Substitutions in a minibinder for a UPF0102 protein

The target is the UPF0102 protein ENW51_03355 from a Candidatus Aminicenantes bacterium: MENHLPKKTESILTSSHSRQELGQRGEDIACHYLEQKGYKIIARRFRYHRAEIDIIARKGSVLVFIEVKTRRHDEFGYPEESVRKAKKDKLREAALGFLSEKRERSSEYRFDILSILLKSEREYEIAHFEDVF

The starting design is a 77-residue minibinder: PGRRLRLGGLNIYFYGYLPDDDDDADDLDSAREYAGRVSDDTIEMLLRYLAETLADPAARRRIRRALAEFRRRRRAR

Here is the predicted structure of the unmutated complex.
């Protein structure tokens, strides 16, 4: 009860509280992957009203809005990944919010998904789906 | 190198990464793209997952078409 919370010190050491850490790791992997593939990262975790875009990046003249989905290999065997699905309408709302701030202009826009499967702390696979929406 | 597939009108890229054996675990610059390719089983599983869970109906339909095409290619091999 007083240490109800999972003893905050103790929960630092467990992988389950690392749901937020998992998301952060996935975003770091995604940004690194995108940079290696020639993208320039414009923004991370851009929020507009009730919507959020995980990564906004540019490749050439195309502005790319990216949703990152990260899961562990053992979680994949335990199904719990559906809660992070974003509807197209919310993604469009956040993209319009970004454009209204007028930092980047592009004639083309694209919405991508990066799906990252962590097989271990240091082994992972990336599936990059271009122009899904 | 990774796999690039064109399925159902979508461009999809698959890559696998392994750590350098002697480097710090947290250093992303030490991650190496492995010579092996992402397996057909993994690709199909990821396509099925998205086909079942994407909220947008049009995107789901596109992913379902990609899945069907991938399955056809697997059978032809």
């Amino acid at each position: 009860m007083e240490n109800h919370l999972p003893k905050k010190t103790e929960s630092i050491l467990t992988s389950s509280h690392s749901r937020q850490e998992l998301g952060q790791r996935g975003e770091d992997i995604a940004c690194h992957y995108l940079e290696q593939k020639g993208y320039k990262i414009i923004a991370r975790r851009f929020r507009y009203h009730r919507a959020e875009i995980d990564i906004i990046a540019r490749k050439g003249s195309v502005l790319v809005f990216i949703e990152v989905k990260t899961r562990r290999h053992d979680e994949f065997g335990y199904p719990e990944e559906s809660v992070r699905k974003a509807k197209k309408d919310k993604l469009r709302e956040a993209a319009l919010g970004f454009l209204s701030e007028k930092r980047e202009r592009s004639s083309e826009y694209r919405f991508d998904i990066l799906s990252i499967l962590l097989k271990s702390e240091r082994e992972y696979e990336i599936a990059h789906f271009e122009d899904v929406f | 190198p990774g796999r690039r597939l064109r399925l159902g009108g979508l461009n999809i890229y698959f890559y696998g990464y392994l750590p350098d054996d002697d480097d710090d675990a947290d250093d992303l610059d030490s991650a190496r793209e492995y010579a092996g390719r992402v397996s057909d089983d993994t690709i199909e599983m990821l396509l099925r997952y998205l086909a079942e869970t994407l909220a947008d109906p049009a995107a789901r339909r596109r992913i379902r078409r990609a899945l069907a095409e991938f399955r056809r290619r697997r059978r032809a091999r």

The binder's second strand pairs, backbone to backbone, with the target strand running from Tyr124 to Glu130. Its first helix lies against target Lys69, Arg71 and Phe129, its second reaches target Phe129 and Phe133, and a long loop meets target Asp28, Ile29 and His32. All structures and rankings here come from computation, with no affinity measured. Each candidate changes the binder and is compared with the running best, initially the starting design.

What happens with Tyr34→Phe + Met45→Glu? Result: the candidate ranks better and becomes the running best. Phe34, in the long loop, gives up the tyrosine's hydrogen bond to target Glu125. In the first helix, Met45 has no steady contact, whereas Glu45 lies against target Arg71 and forms a salt bridge. That pairing of opposite charges is the likelier source of the gain, though the substitutions arrive together.

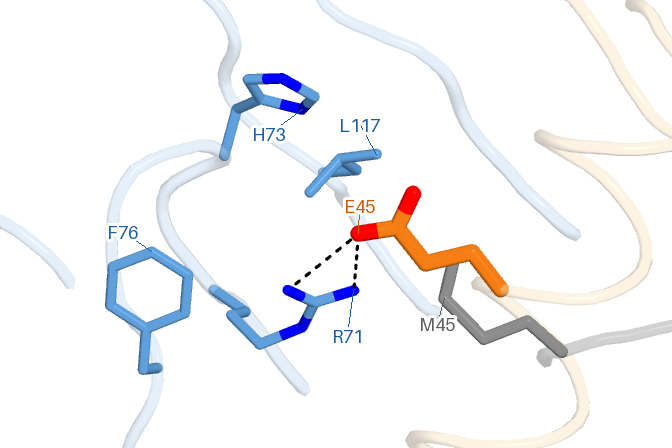
Met45→Glu near target Arg71 and His73, with the old side chain gray, the new one orange and target residues blue. Throughout, dashed lines are the polar contacts of just the one model drawn; the text counts only contacts that most of the models share.

How does Tyr15→Phe + Glu33→Phe fare? Result: it scores below the running best. On the strand, Phe15 keeps the tyrosine's contacts with target Tyr33 and Lys37 and its backbone bond to Ile126. In the binder's loop, position 33 trades a salt bridge with target Lys37 for contact with Tyr124. The lost charge pair may be the cost, but the missing hydroxyl cannot be excluded.

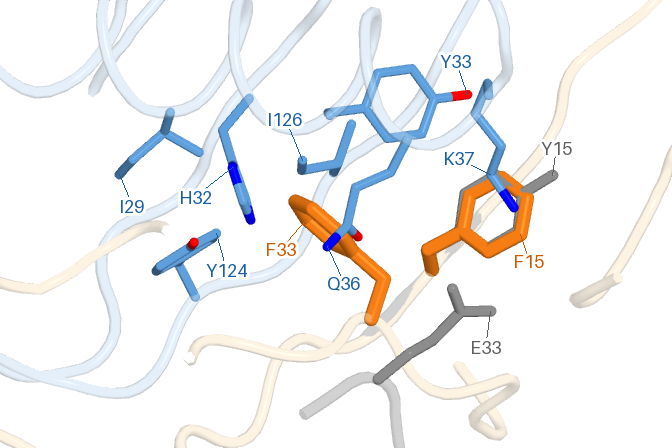
Tyr15→Phe + Glu33→Phe with target Tyr33, Lys37, Tyr124 and Ile126.

What about Leu54→Arg + Arg60→Met? Result: this ranks far lower. Position 54, between the helices, still touches target Ile113, and the arginine adds a salt bridge to Glu67. Position 60, in the second helix, has no steady contact either way. Elsewhere, binder Ile63 leaves target Phe129 and binder Asp56 loses its bond to the backbone of target Lys88. A long charged side chain may suit this hydrophobic spot poorly, even with a partner.

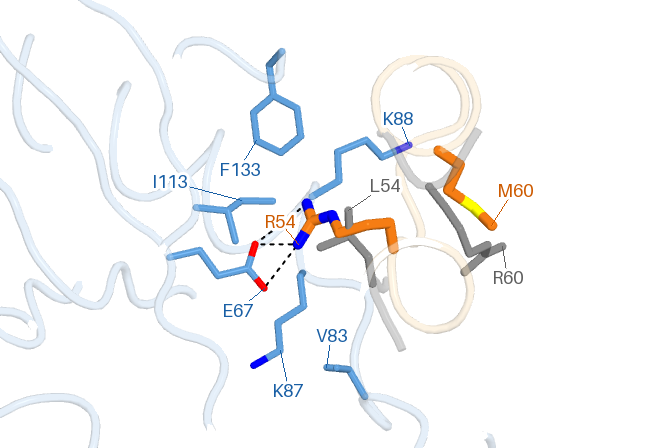
Leu54→Arg + Arg60→Met with target Glu67, Ile113 and Phe133.

And Ala59→Glu + Arg62→Lys, both in the second helix? Result: the design is predicted to bind far worse. Glu59 touches target Phe133 as the alanine does, but brings a negative charge close to target Glu67. Lys62 keeps the arginine's bond to the backbone of target Val132, while binder Asp56 loses contact with Phe133. Repulsion at position 59 is a plausible cause.

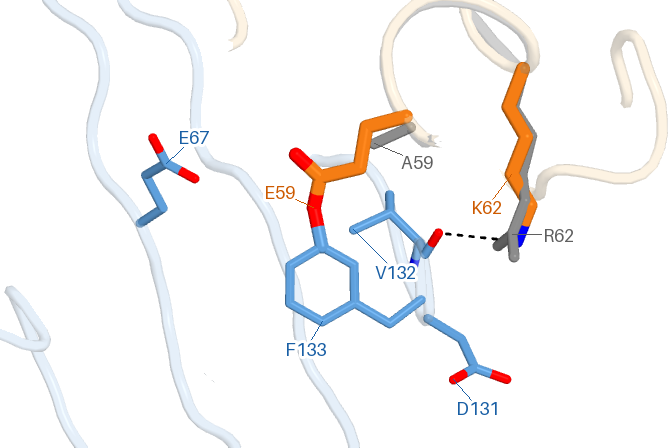
Ala59→Glu + Arg62→Lys with target Glu67, Val132 and Phe133.

What does the strand make of Tyr13→Lys + Leu18→Asp? Result: the score falls far below the running best. Lys13 preserves the backbone bond to target His128 and turns contact with Glu130 into a salt bridge. Asp18, however, puts an acid beside target Glu123, where leucine rests without repulsion. Binder Glu45 also loses its bridge to target Arg71. The new charge pair apparently cannot offset these changes.

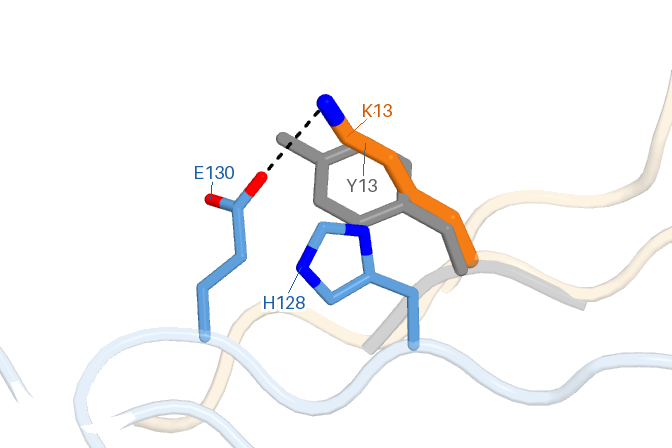
Tyr13→Lys with target His128 and Glu130.

Where does Ile12→Arg + Arg62→Glu land? Result: it ranks far worse, and the prediction finds no reliable placement for the binder. In the running best, Ile12 on the strand rests on target Phe129, and Arg62 bonds to the backbone of target Val132. Arginine would put charge against an aromatic ring otherwise covered by hydrophobic side chains, and glutamate cannot donate that hydrogen bond. Either could be responsible.

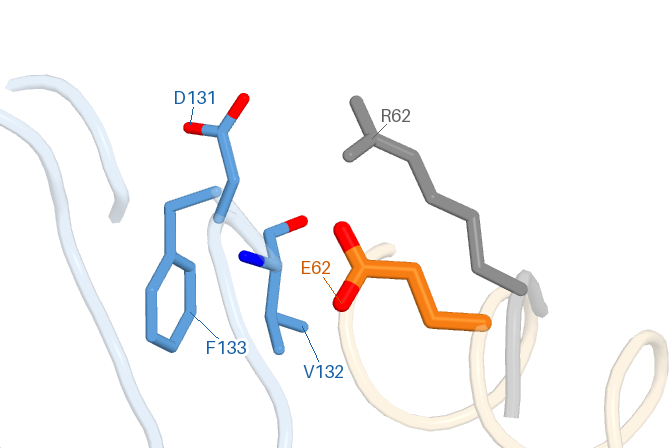
Arg62→Glu near target Asp131, Val132 and Phe133, with the variant laid onto the earlier design's pose.

What follows from Glu45→Met + Ala55→Ser? Result: the candidate ranks lower. Restoring methionine removes the salt bridge and leaves only a glancing contact with target Arg71. Between the helices, Ser55 hydrogen-bonds to the backbone of target Lys85, a residue the alanine simply rests against. This again suggests that an acid helps at position 45, although the serine's effect is not separated.

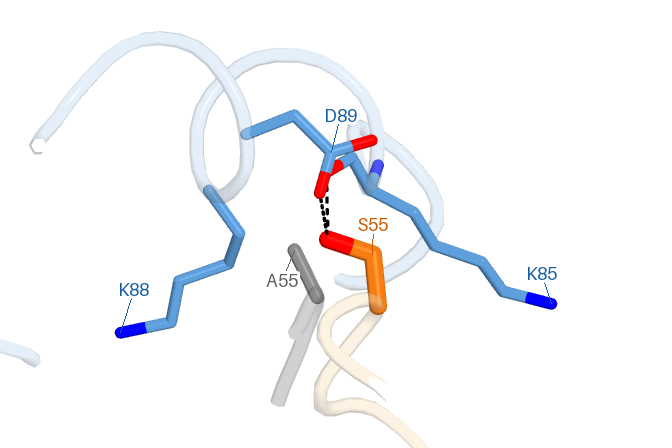
Ala55→Ser near target Lys85 and Lys88, with the old binder laid onto the new pose.

What does Leu28→Pro do alone? Result: it is predicted to bind worse. In the running best, this loop leucine has no steady contact, while the proline makes a backbone hydrogen bond to target Arg25. Farther away, binder Thr42, Leu46 and Asp56 lose contacts with target Glu125, Ala127 and Lys88, respectively. Proline restricts the backbone and may shift how the binder sits, but the local contacts do not explain the drop.

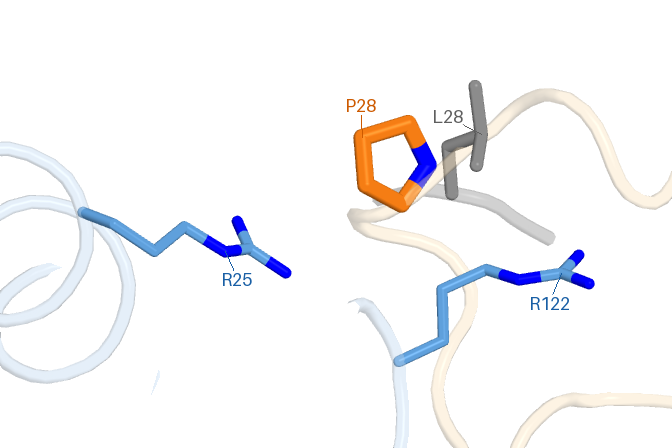
Leu28→Pro with target Arg25 and Arg122.

How do Leu46→Ile + Leu50→Met compare, in the first helix? Result: the pair scores above the running best and is carried forward. Ile46 keeps the leucine's contact with target Ala127 and adds Phe129. Met50 retains target Lys69 and Phe129 and also reaches Ile113. A branched side chain and a flexible one seem to fill this largely hydrophobic surface more fully, with the credit shared between them.

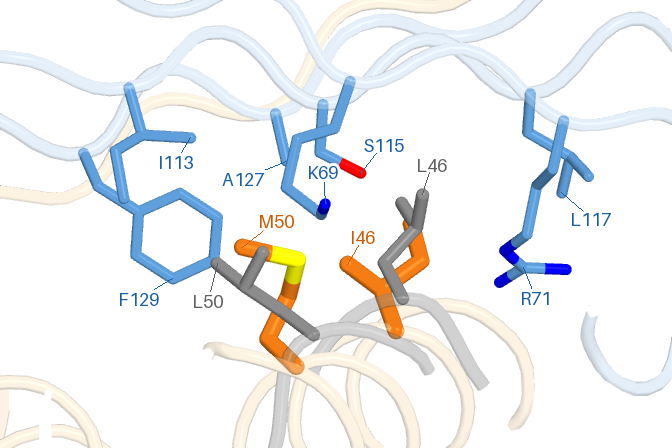
Leu46→Ile + Leu50→Met with target Lys69, Ile113, Ala127 and Phe129.

What comes of Thr42→Ala + Asp56→Met? Result: the ranking is about the same, so the running best stays. Position 42, in the first helix, only brushes target Glu125 in either form. Between the helices, Met56 keeps the aspartate's contacts with target Lys88 and Phe133 and adds Glu67, Leu91 and Ile113. Binder Ile46 meanwhile loses target Phe129, which may cancel any benefit.

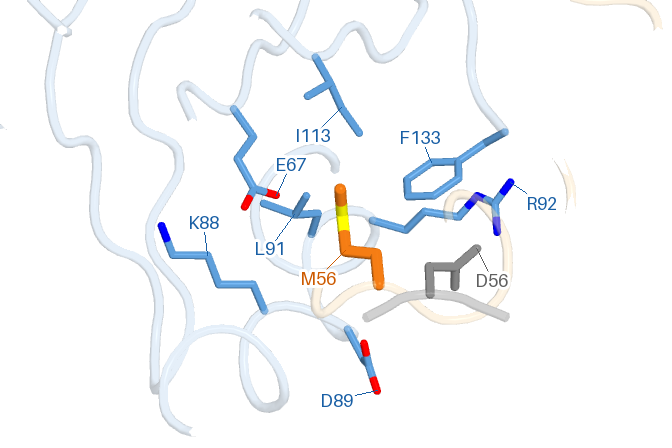
Asp56→Met with target Glu67, Lys88, Leu91, Ile113 and Phe133.

And Tyr17→Lys + Asp27→Glu? Result: it scores level with the running best. Lys17 holds the strand's backbone bond and contact with target Tyr124 but loses Ile126. In the loop, Glu27 no longer sits near target Glu121 as the aspartate does. Binder Phe34 gains contact with target His32, Tyr33 and Gln36, while binder Leu18, Pro19 and Leu28 each give up a contact. Gains and losses appear to balance.

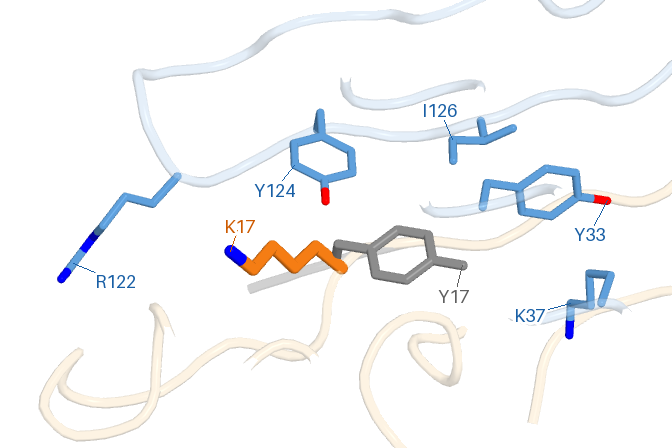
Tyr17→Lys with target Tyr124 and Ile126.

What is the effect of Ala55→Leu? Result: predicted binding is essentially unchanged. The alanine now only grazes target Arg84 and Lys85, whereas leucine settles against Val83 and Arg84. Extra hydrophobic bulk fits beside this charged target loop but seems to earn little there.

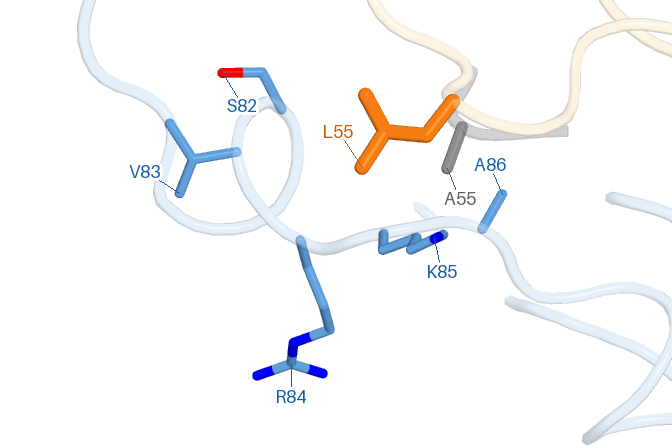
Ala55→Leu with target Val83, Arg84 and Lys85.

What about Pro19→Tyr, just past the binder's strand? Result: it ranks higher and becomes the running best. Proline rests on target Arg122 and Glu123 but has no backbone NH to donate. Tyrosine forms a backbone-to-backbone bond with target Arg122, lies against that residue and Tyr124, and hydrogen-bonds to Arg25. Binder Ala25 and Asp29 also gain bonds to target Arg25 and His32, respectively. This substitution earns the gain alone, perhaps by extending the strand pairing.

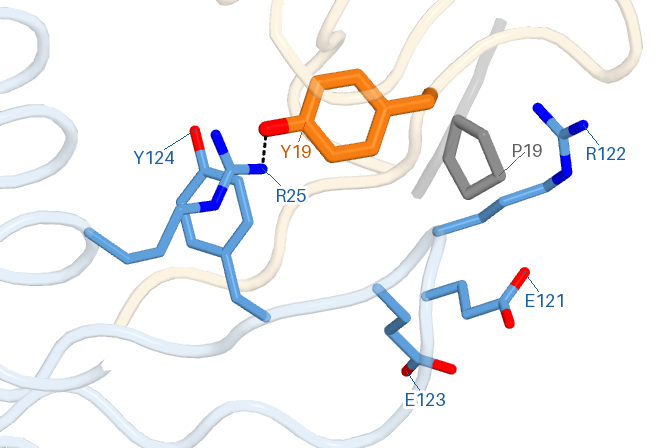
Pro19→Tyr with target Arg25, Arg122, Glu123 and Tyr124.

How does the loop respond to Asp21→Trp + Ala25→Gln? Result: the candidate ranks no better and no worse. Trp21 exchanges a backbone hydrogen bond to target Arg122 for contact with Glu121 and Arg122. Gln25 loses the alanine's backbone bond to target Arg25, and binder Asp20 and Asp29 lose bonds too. The large ring may compensate, or these loop bonds may matter little.

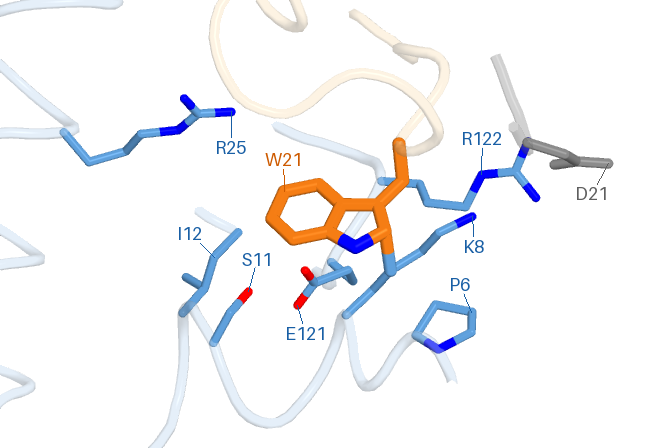
Asp21→Trp near target Glu121 and Arg122, with the old binder laid onto the new pose.

Where does Ile12→Val + Thr42→Asp stand? Result: it scores about the same. Val12 remains hydrophobic and keeps the contact with target Phe129. Asp42 turns the threonine's faint contact with target Lys119 into a salt bridge, but also presses against target Glu125. Attraction and repulsion plausibly offset each other.

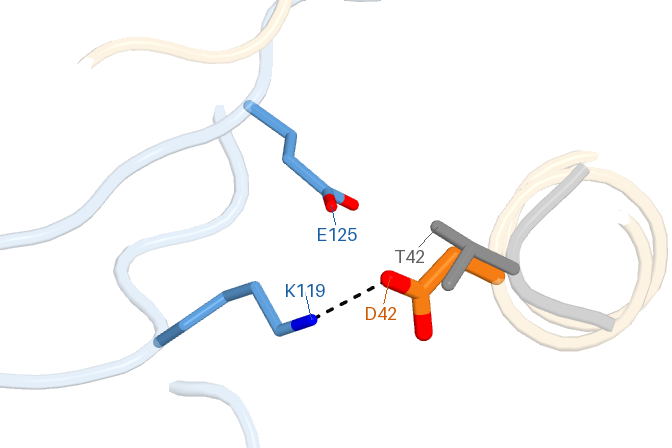
Thr42→Asp with target Lys119 and Glu125.

What happens with Asp20→Ser + Phe34→Asn, both in the long loop? Result: the ranking hardly moves. Ser20 keeps the hydrogen bond to target Arg122, which uses the binder's backbone and so need not depend on the side chain. Phe34 only skims target Glu123 and Glu125, and Asn34 skims Glu123, so little is lost.

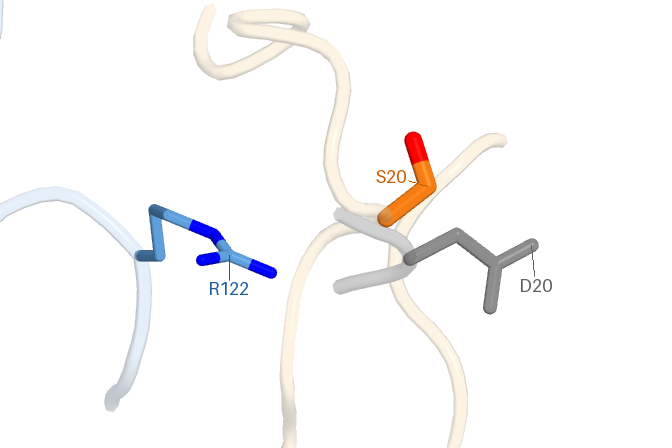
Asp20→Ser with target Arg122.

And Tyr13→Phe + Tyr15→His on the strand? Result: the design is predicted to bind about as well as the running best. Phe13 retains the tyrosine's contacts with target His128 and Glu130. His15 stays against target Tyr33 but loses Lys37. Both keep their backbone bonds, suggesting that other rings can serve while the pairing holds.

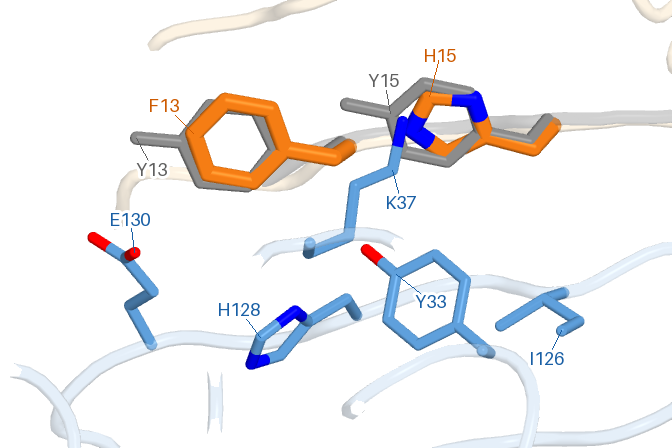
Tyr13→Phe + Tyr15→His with target Tyr33, Lys37, His128 and Glu130.

What does Tyr19→Ile + Asp22→Thr bring? Result: it ranks alongside the running best, which is retained. Ile19 loses the tyrosine's bond to target Arg25 and contact with Tyr124, yet keeps both the backbone bond and the contact with Arg122. Loop position 22 has no steady contact in either form. Tyrosine's advantage over proline may therefore lie more in the backbone than in the ring or hydroxyl.

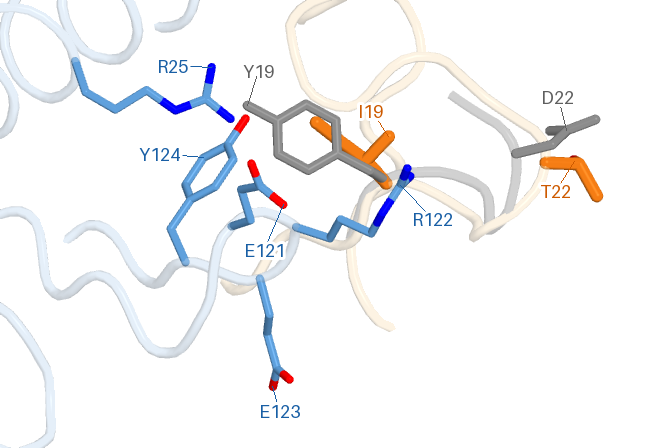
Tyr19→Ile + Asp22→Thr with target Arg25, Arg122 and Tyr124.

The best design overall carries Pro19→Tyr + Tyr34→Phe + Met45→Glu + Leu46→Ile + Leu50→Met. It ranks far better than the start, and its interface is predicted with confidence.

Its sequence is: PGRRLRLGGLNIYFYGYLYDDDDDADDLDSAREFAGRVSDDTIEEILRYMAETLADPAARRRIRRALAEFRRRRRAR

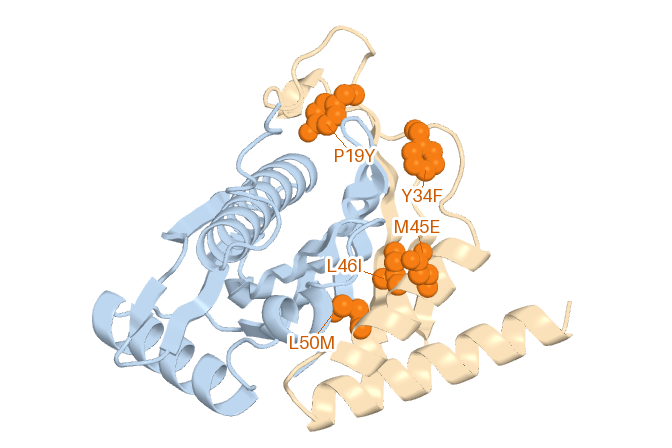
The whole final complex, with the target pale blue, the binder pale orange and side chains that differ from the start as orange spheres.

What, then, does this target want? The predictions favor a binder whose residues 11 to 19 pair along the target's backbone from Glu130 to Arg122, with rings tolerated at 13 and 15 and a backbone NH available at 19, as in tyrosine or isoleucine. They favor hydrophobic side chains at binder positions 12, 46, 47, 50, 54 and 63, covering target Phe129, Ala127 and Ile113. Around that core, they favor glutamate at 45 opposite target Arg71, a small uncharged residue at 59, and a hydrogen-bond donor at 62. Binder positions 20, 21, 34 and 55 appear more forgiving.

The predictions disfavor proline at 19 or 28. Paired substitutions also suggest avoiding arginine at 12 or 54, acids at 18 or 59 near target Glu123 and Glu67, an acid at 62, and removal of the binder's Glu33 from target Lys37. A new salt bridge appears most useful where it brings no like charges together and leaves the hydrophobic core intact.